# Fitting a helical minibinder to a DUF2378 family protein

How does a small binder cover an oily surface while also accommodating the polar groups beside it? Our target, a DUF2378 family protein from Myxococcota, poses this problem at a mostly helical site where phenylalanines and aliphatic side chains lie near histidine, arginine and lysine. Burying hydrocarbon is generally rewarding, whereas burying a polar group costs energy unless it finds a partner.

Target sequence: MAEHEIKGAWFVAAREEVAACVGQEALEVLVAGLPGPHQKILREATSHRWYPEQSLQSCLRSLRLQLAGHPSVSFGELLERCTERGMGRFFSTVVGFSSPRFVLGHVPRMWGVLRRGPGFVTVQHGTQSTLLQYREFPFFSDPVYEELTVHSVRALVRRCTDADPTLTIERAGPDALDLRVGY

Starting binder, 66 residues: MKLTREERERRKRRKKARRIFRRLLKASLEEIKRMVKKLMQNDELYDALIEVMMTTDEEEILRDPD

Here is the predicted structure of the unmutated complex.
Amino acid sequence: MAEHEIKGAWFVAAREEVAACVGQEALEVLVAGLPGPHQKILREATSHRWYPEQSLQSCLRSLRLQLAGHPSVSFGELLERCTERGMGRFFSTVVGFSSPRFVLGHVPRMWGVLRRGPGFVTVQHGTQSTLLQYREFPFFSDPVYEELTVHSVRALVRRCTDADPTLTIERAGPDALDLRVGY
Amino acid sequence: MKLTREERERRKRRKKARRIFRRLLKASLEEIKRMVKKLMQNDELYDALIEVMMTTDEEEILRDPD
């Protein structure tokens, strides 16, 4: 049985960013809405440990529901902020002096830092775009993972450029996603 | 408990990556560019550096030099 795991750094960044951006009370509501095992993970995760991907799935679903109709913060905006916080200040600074092509070429390495299991991503650079091909990751059957991926990639590229990148899903499947990034 | 050869090498790379990260935090922009160019020539060390940068707080790195 193949297990999908995510590094605790994501939960640390999310915990901190939800509290900072939406408030401590909102963080407590998020935690209380999760199944018991996932509550403990969101409260106690540390950056270097591995946790079930299902825990992230639960957090994303709860957060999306909680932010529906929120007056000042969208789910996508929060995901982008979590990505920026999770990249660490120095790595995000280095990204800021880099081209979109260079940064997007690092996505497979970043995937391997944050995830363990059969899932992977490959990169194909075009003339004015880059194609990211995610494979063997069954969590793409859940729309929250498409949103997570699009917004995480957008956050990375926005650090490199003043213009908003074009993000186009060219293929979506139960365990696959093809995301084209125009720049 | 004794570490395997692979585990010892991984710890050594992480330790070196932490030292490099601390140097990058103190470096000028031109030094950062030179260091990154050199680091990209060593995939295993560069992977370790990216992992350290994504998983370790900069306050922790500055406080604990290893």

All structures and binding effects described here come from computation, and none has been measured. Each round mutates the best design so far, called the parent, and is judged against it. Mutations always refer to the binder.

## 1. E51N

Glu51, in the binder's third helix, forms a salt bridge with target Lys7 and packs against Val113. With asparagine there, the design ranks lower and is set aside. The variant cannot be placed confidently on the target. A shorter, neutral side chain probably gives up an attraction that helps hold the starting pose.

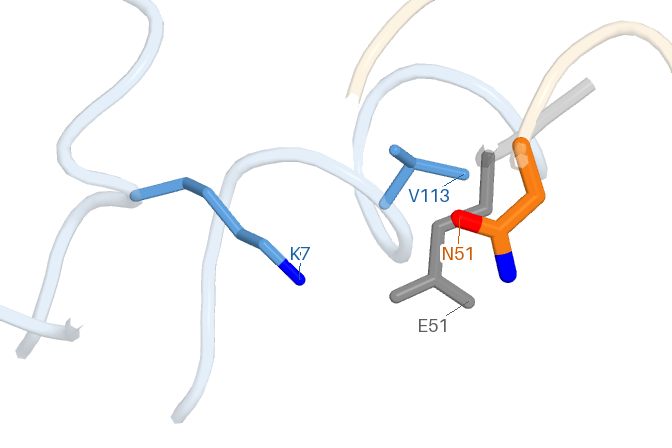
E51N near target Lys7 and Val113, with the old side chain gray, the new one orange and target residues blue. Here and below, any dashes link polar atoms that lie close in one sampled model; only those that persist from model to model count as bonds in the text.

## 2. L29M

Leu29, in the second helix, rests against target Phe97. Methionine leaves predicted affinity about level, so leucine stays. Met29 makes no lasting target contact, which suggests that this bit of packing contributes little.

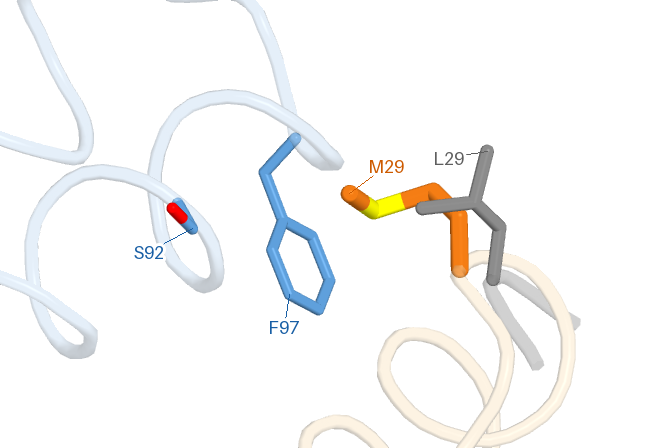
L29M with target Ser92 and Phe97.

## 3. L25V

Leu25 lies in the first helix and has no persistent contact with the target. Shortening it to valine brings a predicted loss, and the parent is retained. No reliable pose emerges, and direct contacts offer no explanation. Valine is beta-branched and less comfortable in helices, so the binder's own fold may suffer.

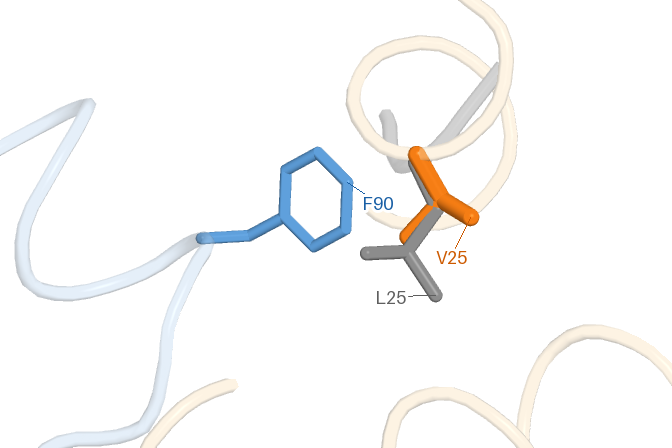
L25V with target Phe90.

## 4. F21W

Phe21, also in the first helix, likewise lacks a steady partner on the target. The tryptophan variant ranks alongside the parent and is not adopted. Its larger ring only grazes target Phe90, apparently too lightly to matter.

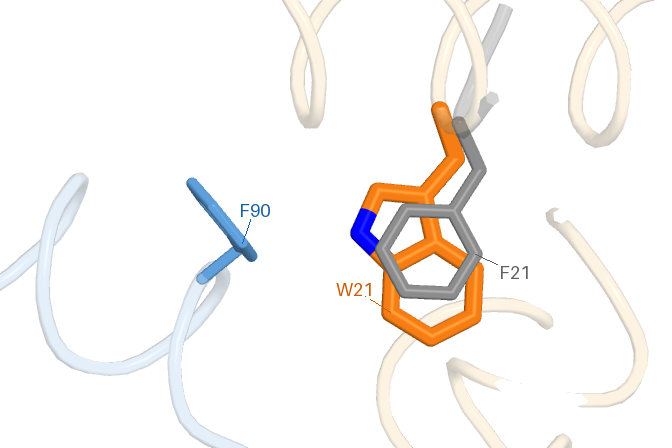
F21W with target Phe90.

## 5. E58K

Glu58, in the binder's fourth helix, packs against target Arg89. Reversing its charge is computed to be roughly neutral, and glutamate remains. Lys58 only brushes the arginine. Nearby opposite charges, it seems, need not amount to an important interaction.

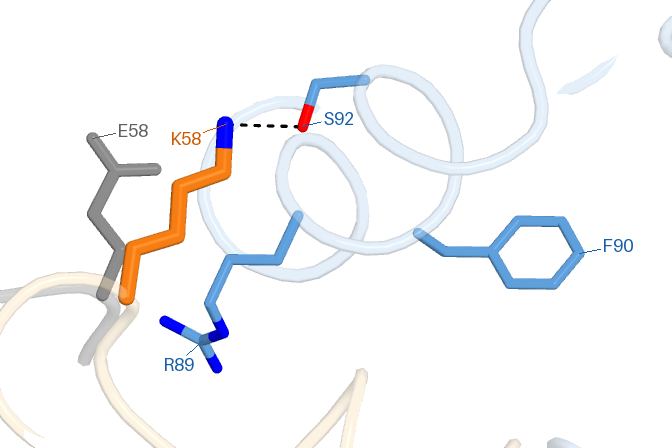
E58K with target Arg89, Phe90 and Ser92.

## 6. Y46F

Tyr46, in the third helix, hydrogen-bonds to target His106 and packs against both His106 and Arg109. Removing its hydroxyl produces a large predicted gain, and Y46F becomes the parent.

The binder shifts on the target. Phe46 now lies against Val94, Phe102 and His106, while the second helix adds packing: binder Ile32 on Phe97, Val36 on Val94 and Met40 on Ser98. The salt bridges from binder Asp43 to Arg109 and Glu51 to Lys7 disappear, as does Glu58's contact with Arg89.

A plausible reading is that the ring, freed of a hydroxyl that needs a partner, can settle into oilier surroundings. In the model, the new arrangement more than repays the lost polar interactions.

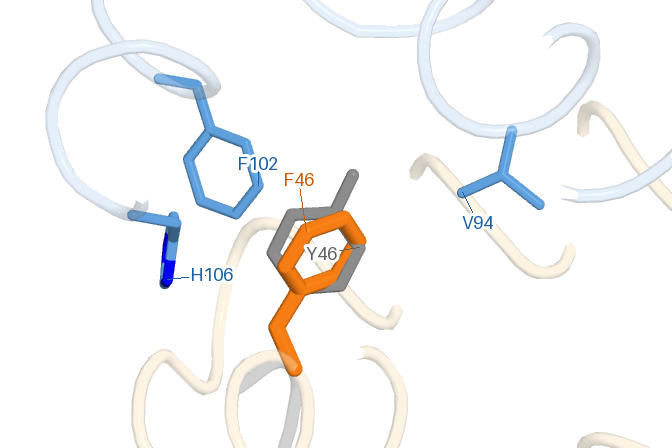
Y46F with target Val94, Phe102 and His106, the old binder laid onto the new pose.

## 7. D43F

In the shifted pose, Asp43 of the third helix touches target His106 and hydrogen-bonds to it. With phenylalanine in its place, predicted affinity rises, and the parent is now Y46F/D43F.

Phe43 packs on target Gly105 and His106. Glycine has no side chain, so it probably leaves room for a ring to lie against the target helix. Binder Asp47 also gains packing on His106, Met54 on Phe91 and Thr55 on Val113, although Phe46 loses Val94. The benefit may be spread along the helix.

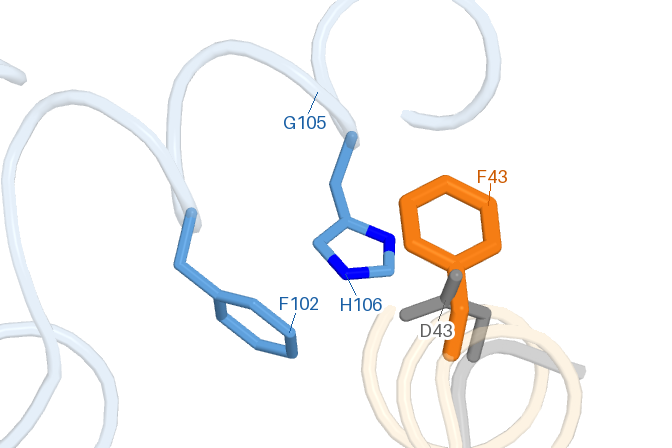
D43F with target Phe102, Gly105 and His106.

## 8. F46I

Binder Phe46 currently packs against target Phe102 and His106. Isoleucine is computed to be strongly unfavorable, so phenylalanine stays. Ile46 reaches the same residues, but binder Val36 loses Ser98, and Lys37 loses its hydrogen bond to the Phe97 backbone. Hydrophobicity alone evidently falls short. Taken with the tyrosine result, this suggests a need for a flat ring without a polar tip.

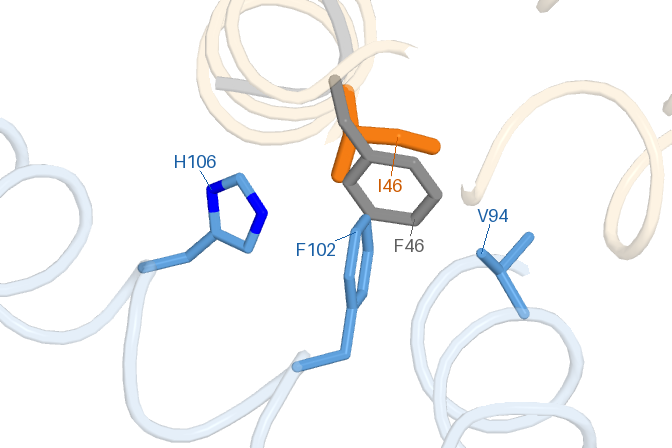
F46I with target Val94, Phe102 and His106.

## 9. M53I

Met53, in the third helix, sits against target Phe90, Phe91 and Val94. Swapping in isoleucine barely moves the ranking, and the parent is unchanged. Ile53 keeps the phenylalanines but misses Val94, and binder Ile50 loses Arg109. Nonpolar contact with the aromatic pair may be sufficient here.

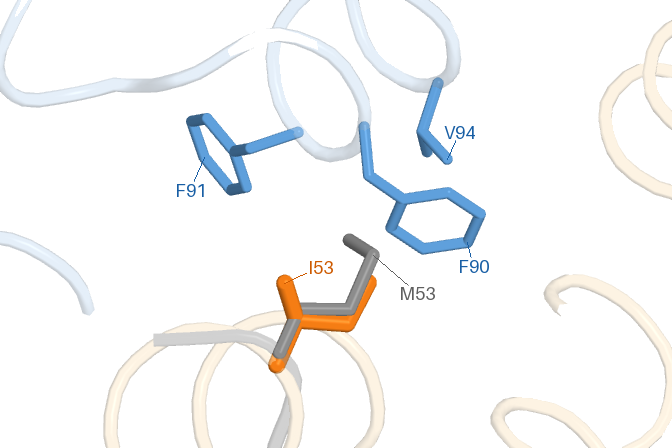
M53I with target Phe90, Phe91 and Val94.

## 10. L39Q

Leu39, in the second helix, makes only glancing contact with target Phe102. Predicted affinity falls with glutamine, which is discarded. Gln39 has no steady target contact, and packing is lost between binder Val36 and Ser98 and between Ile50 and Arg109. The leucine may help position the binder's helices, a job less suited to a polar amide.

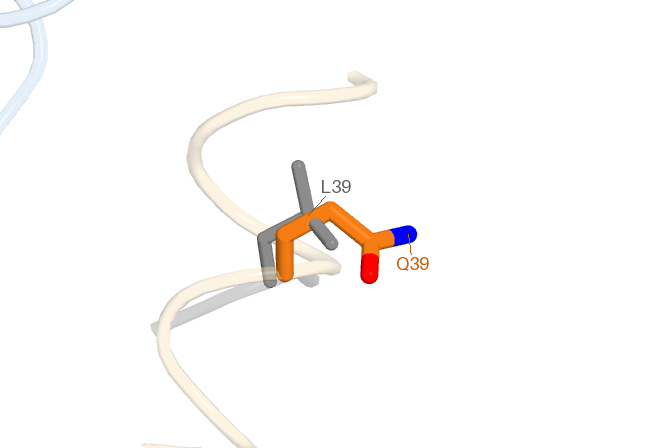
L39Q, with no target residue close enough to be drawn.

## 11. T55Y

Thr55, at the end of the third helix, packs against target Val113. The tyrosine variant ranks far lower and is dropped.

Tyr55 keeps Val113 and reaches Lys7. Contacts also appear from binder Ile32 to Thr93, Phe46 to Val94 and Glu58 to Phe90. However, binder Phe21 and Leu24 both leave Phe90, and Asp57 loses its hydrogen bond to target His48. The bulky ring seems to win local contact by unsettling the fit elsewhere.

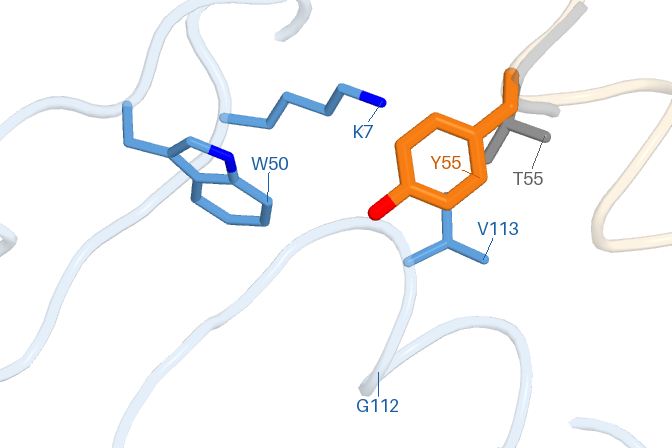
T55Y with target Lys7, Trp50, Gly112 and Val113.

## 12. K33Y

Lys33, in the second helix, lies against target Phe97. Tyrosine gives no clear predicted gain or loss, so lysine is kept. Tyr33 packs on the same ring, and lysine's hydrocarbon stretch may already supply what this contact needs.

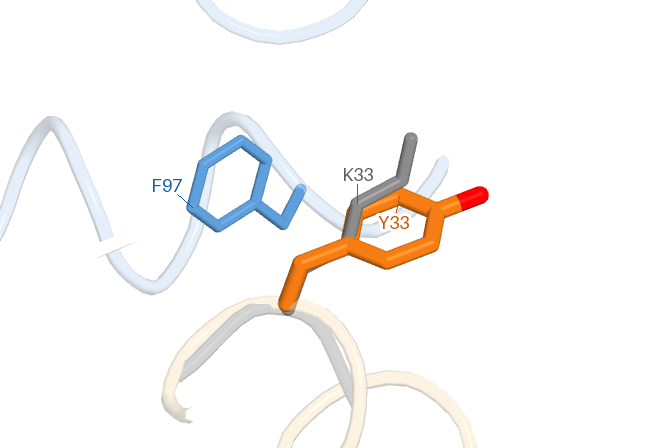
K33Y with target Phe97.

## 13. M40Y

Met40, in the second helix, packs on target Ser98 and Phe102. Tyrosine is computed to be unfavorable and is not carried forward.

Tyr40 preserves that packing and adds backbone hydrogen bonds to Phe97 and Ser99, while binder Phe46 regains Val94. Against this, binder Leu29 loses Phe97, Val36 loses Ser98, and Lys37 loses its backbone hydrogen bond. The rigid ring probably displaces the helix where flexible methionine can adapt.

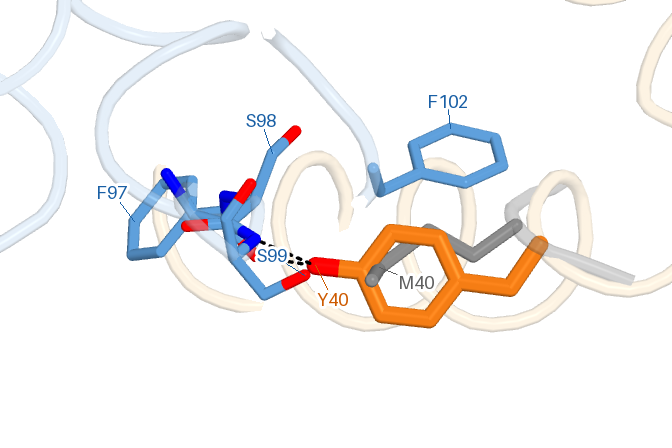
M40Y with target Phe97, Ser98, Ser99 and Phe102.

## 14. M53T

Threonine now replaces Met53, the binder residue touching target Phe90, Phe91 and Val94. The result is a predicted loss, and methionine stays. Thr53 holds only Phe90, although binder Phe46 picks up Val94. Since isoleucine is tolerated, beta-branching is an unlikely culprit. Threonine is more probably too small and polar for this patch.

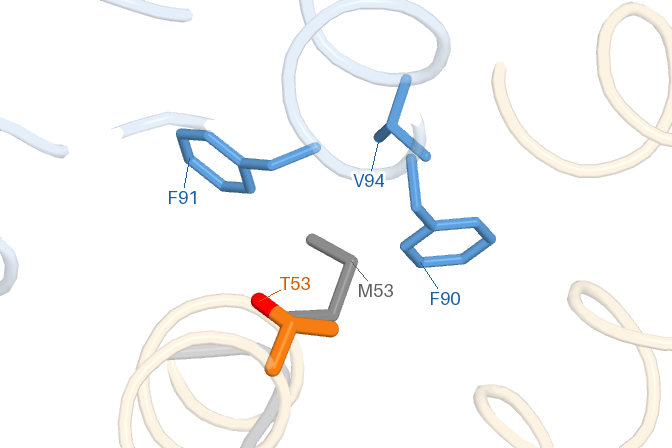
M53T with target Phe90, Phe91 and Val94.

## 15. L29M

Binder Leu29 still touches target Phe97, and methionine is now tried in the Y46F/D43F parent. The two designs rank about equally, so leucine remains. This time Met29 packs on both Thr93 and Phe97. Such different contacts with the same outcome as in round 2 suggest a forgiving position.

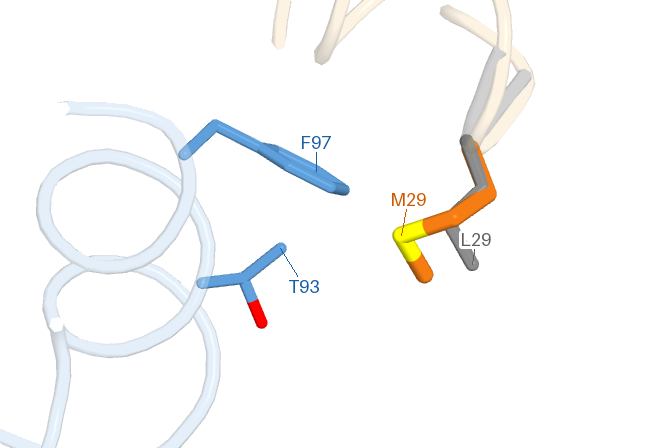
L29M with target Thr93 and Phe97.

## 16. D47P

Asp47, in the third helix, packs against target His106 and Arg109, hydrogen-bonding to the former and forming a salt bridge with the latter. Predicted affinity falls sharply with proline, and the mutation is rejected.

Pro47 retains only packing on His106. Binder Phe43 loses Gly105, Val36 loses Ser98, and Lys37 loses its backbone hydrogen bond. New links from Phe46 to Val94 and a Glu58 salt bridge to Arg89 do not compensate. Losing the carboxylate is a likely cause, perhaps compounded by proline distorting the helix.

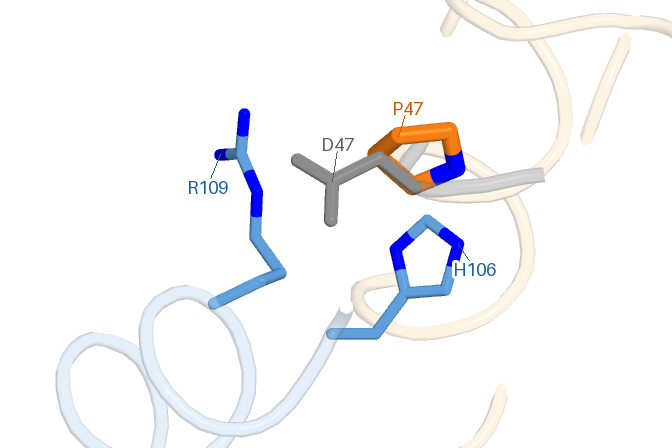
D47P with target His106 and Arg109.

## 17. D47Y

Binder Asp47, the polar partner of target His106 and Arg109, is changed to tyrosine. This brings a large predicted loss, and aspartate is retained. The variant has no dependable pose to inspect. Tyrosine lacks proline's backbone problem, so the shared loss of a compact, negative side chain is the simplest explanation, though bulk may contribute.

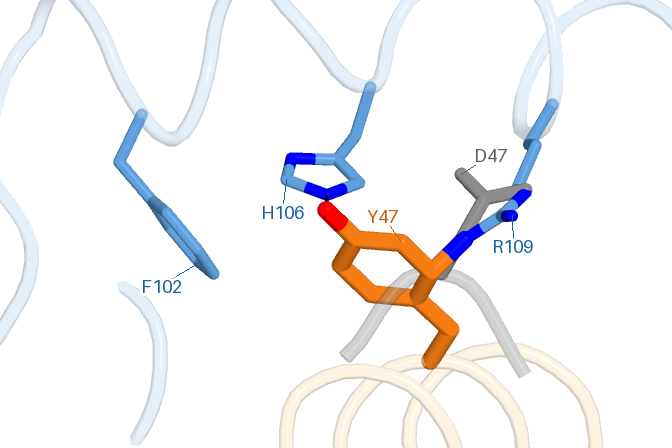
D47Y with target Phe102, His106 and Arg109.

## What this target wants

The best design overall is Y46F/D43F, which ranks far above the start and has a confidently predicted interface.

Final sequence: MKLTREERERRKRRKKARRIFRRLLKASLEEIKRMVKKLMQNFELFDALIEVMMTTDEEEILRDPD

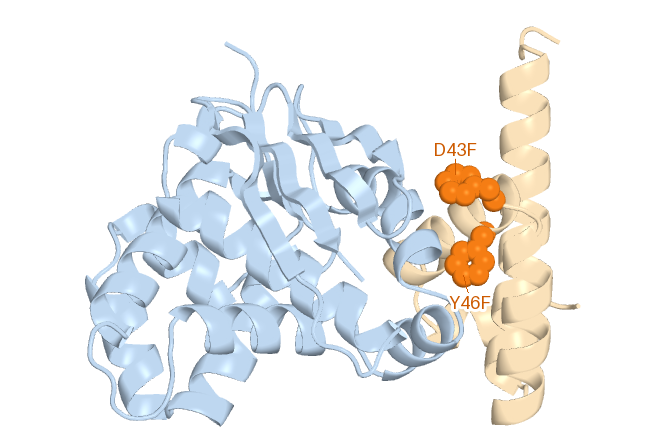
The whole final complex, with the target pale blue, the binder pale orange and side chains that differ from the start as orange spheres.

The predictions favor a largely nonpolar third helix with a well-placed acid. Binder positions 43 and 46 do best with phenylalanine, covering target Gly105, His106 and Phe102, while Asp47 pairs with His106 and Arg109. Position 53 needs a sizeable hydrophobe, methionine or isoleucine, against Phe90 and Phe91. Binder Ile50 and Met54 extend the modelled packing over Phe91 and Met110, though neither is tested by mutation.

Around this core, the binder's first helix covers target Phe90, and its second lines Phe97, Ser98 and Phe102, with flexible methionine preferred over tyrosine at 40. Positions 29 and 33 tolerate the swaps tried, as do 21 and 58 in the starting pose.

The predictions argue against replacing Asp47 with proline or tyrosine, putting isoleucine or tyrosine at 46, making 39 or 53 polar, and crowding 40 or 55 with tyrosine. In the starting pose they also disfavor shortening Leu25 or neutralizing Glu51. Above all, they favor side chains that preserve the fit of the whole interface, since a new local contact can cost more elsewhere than it earns.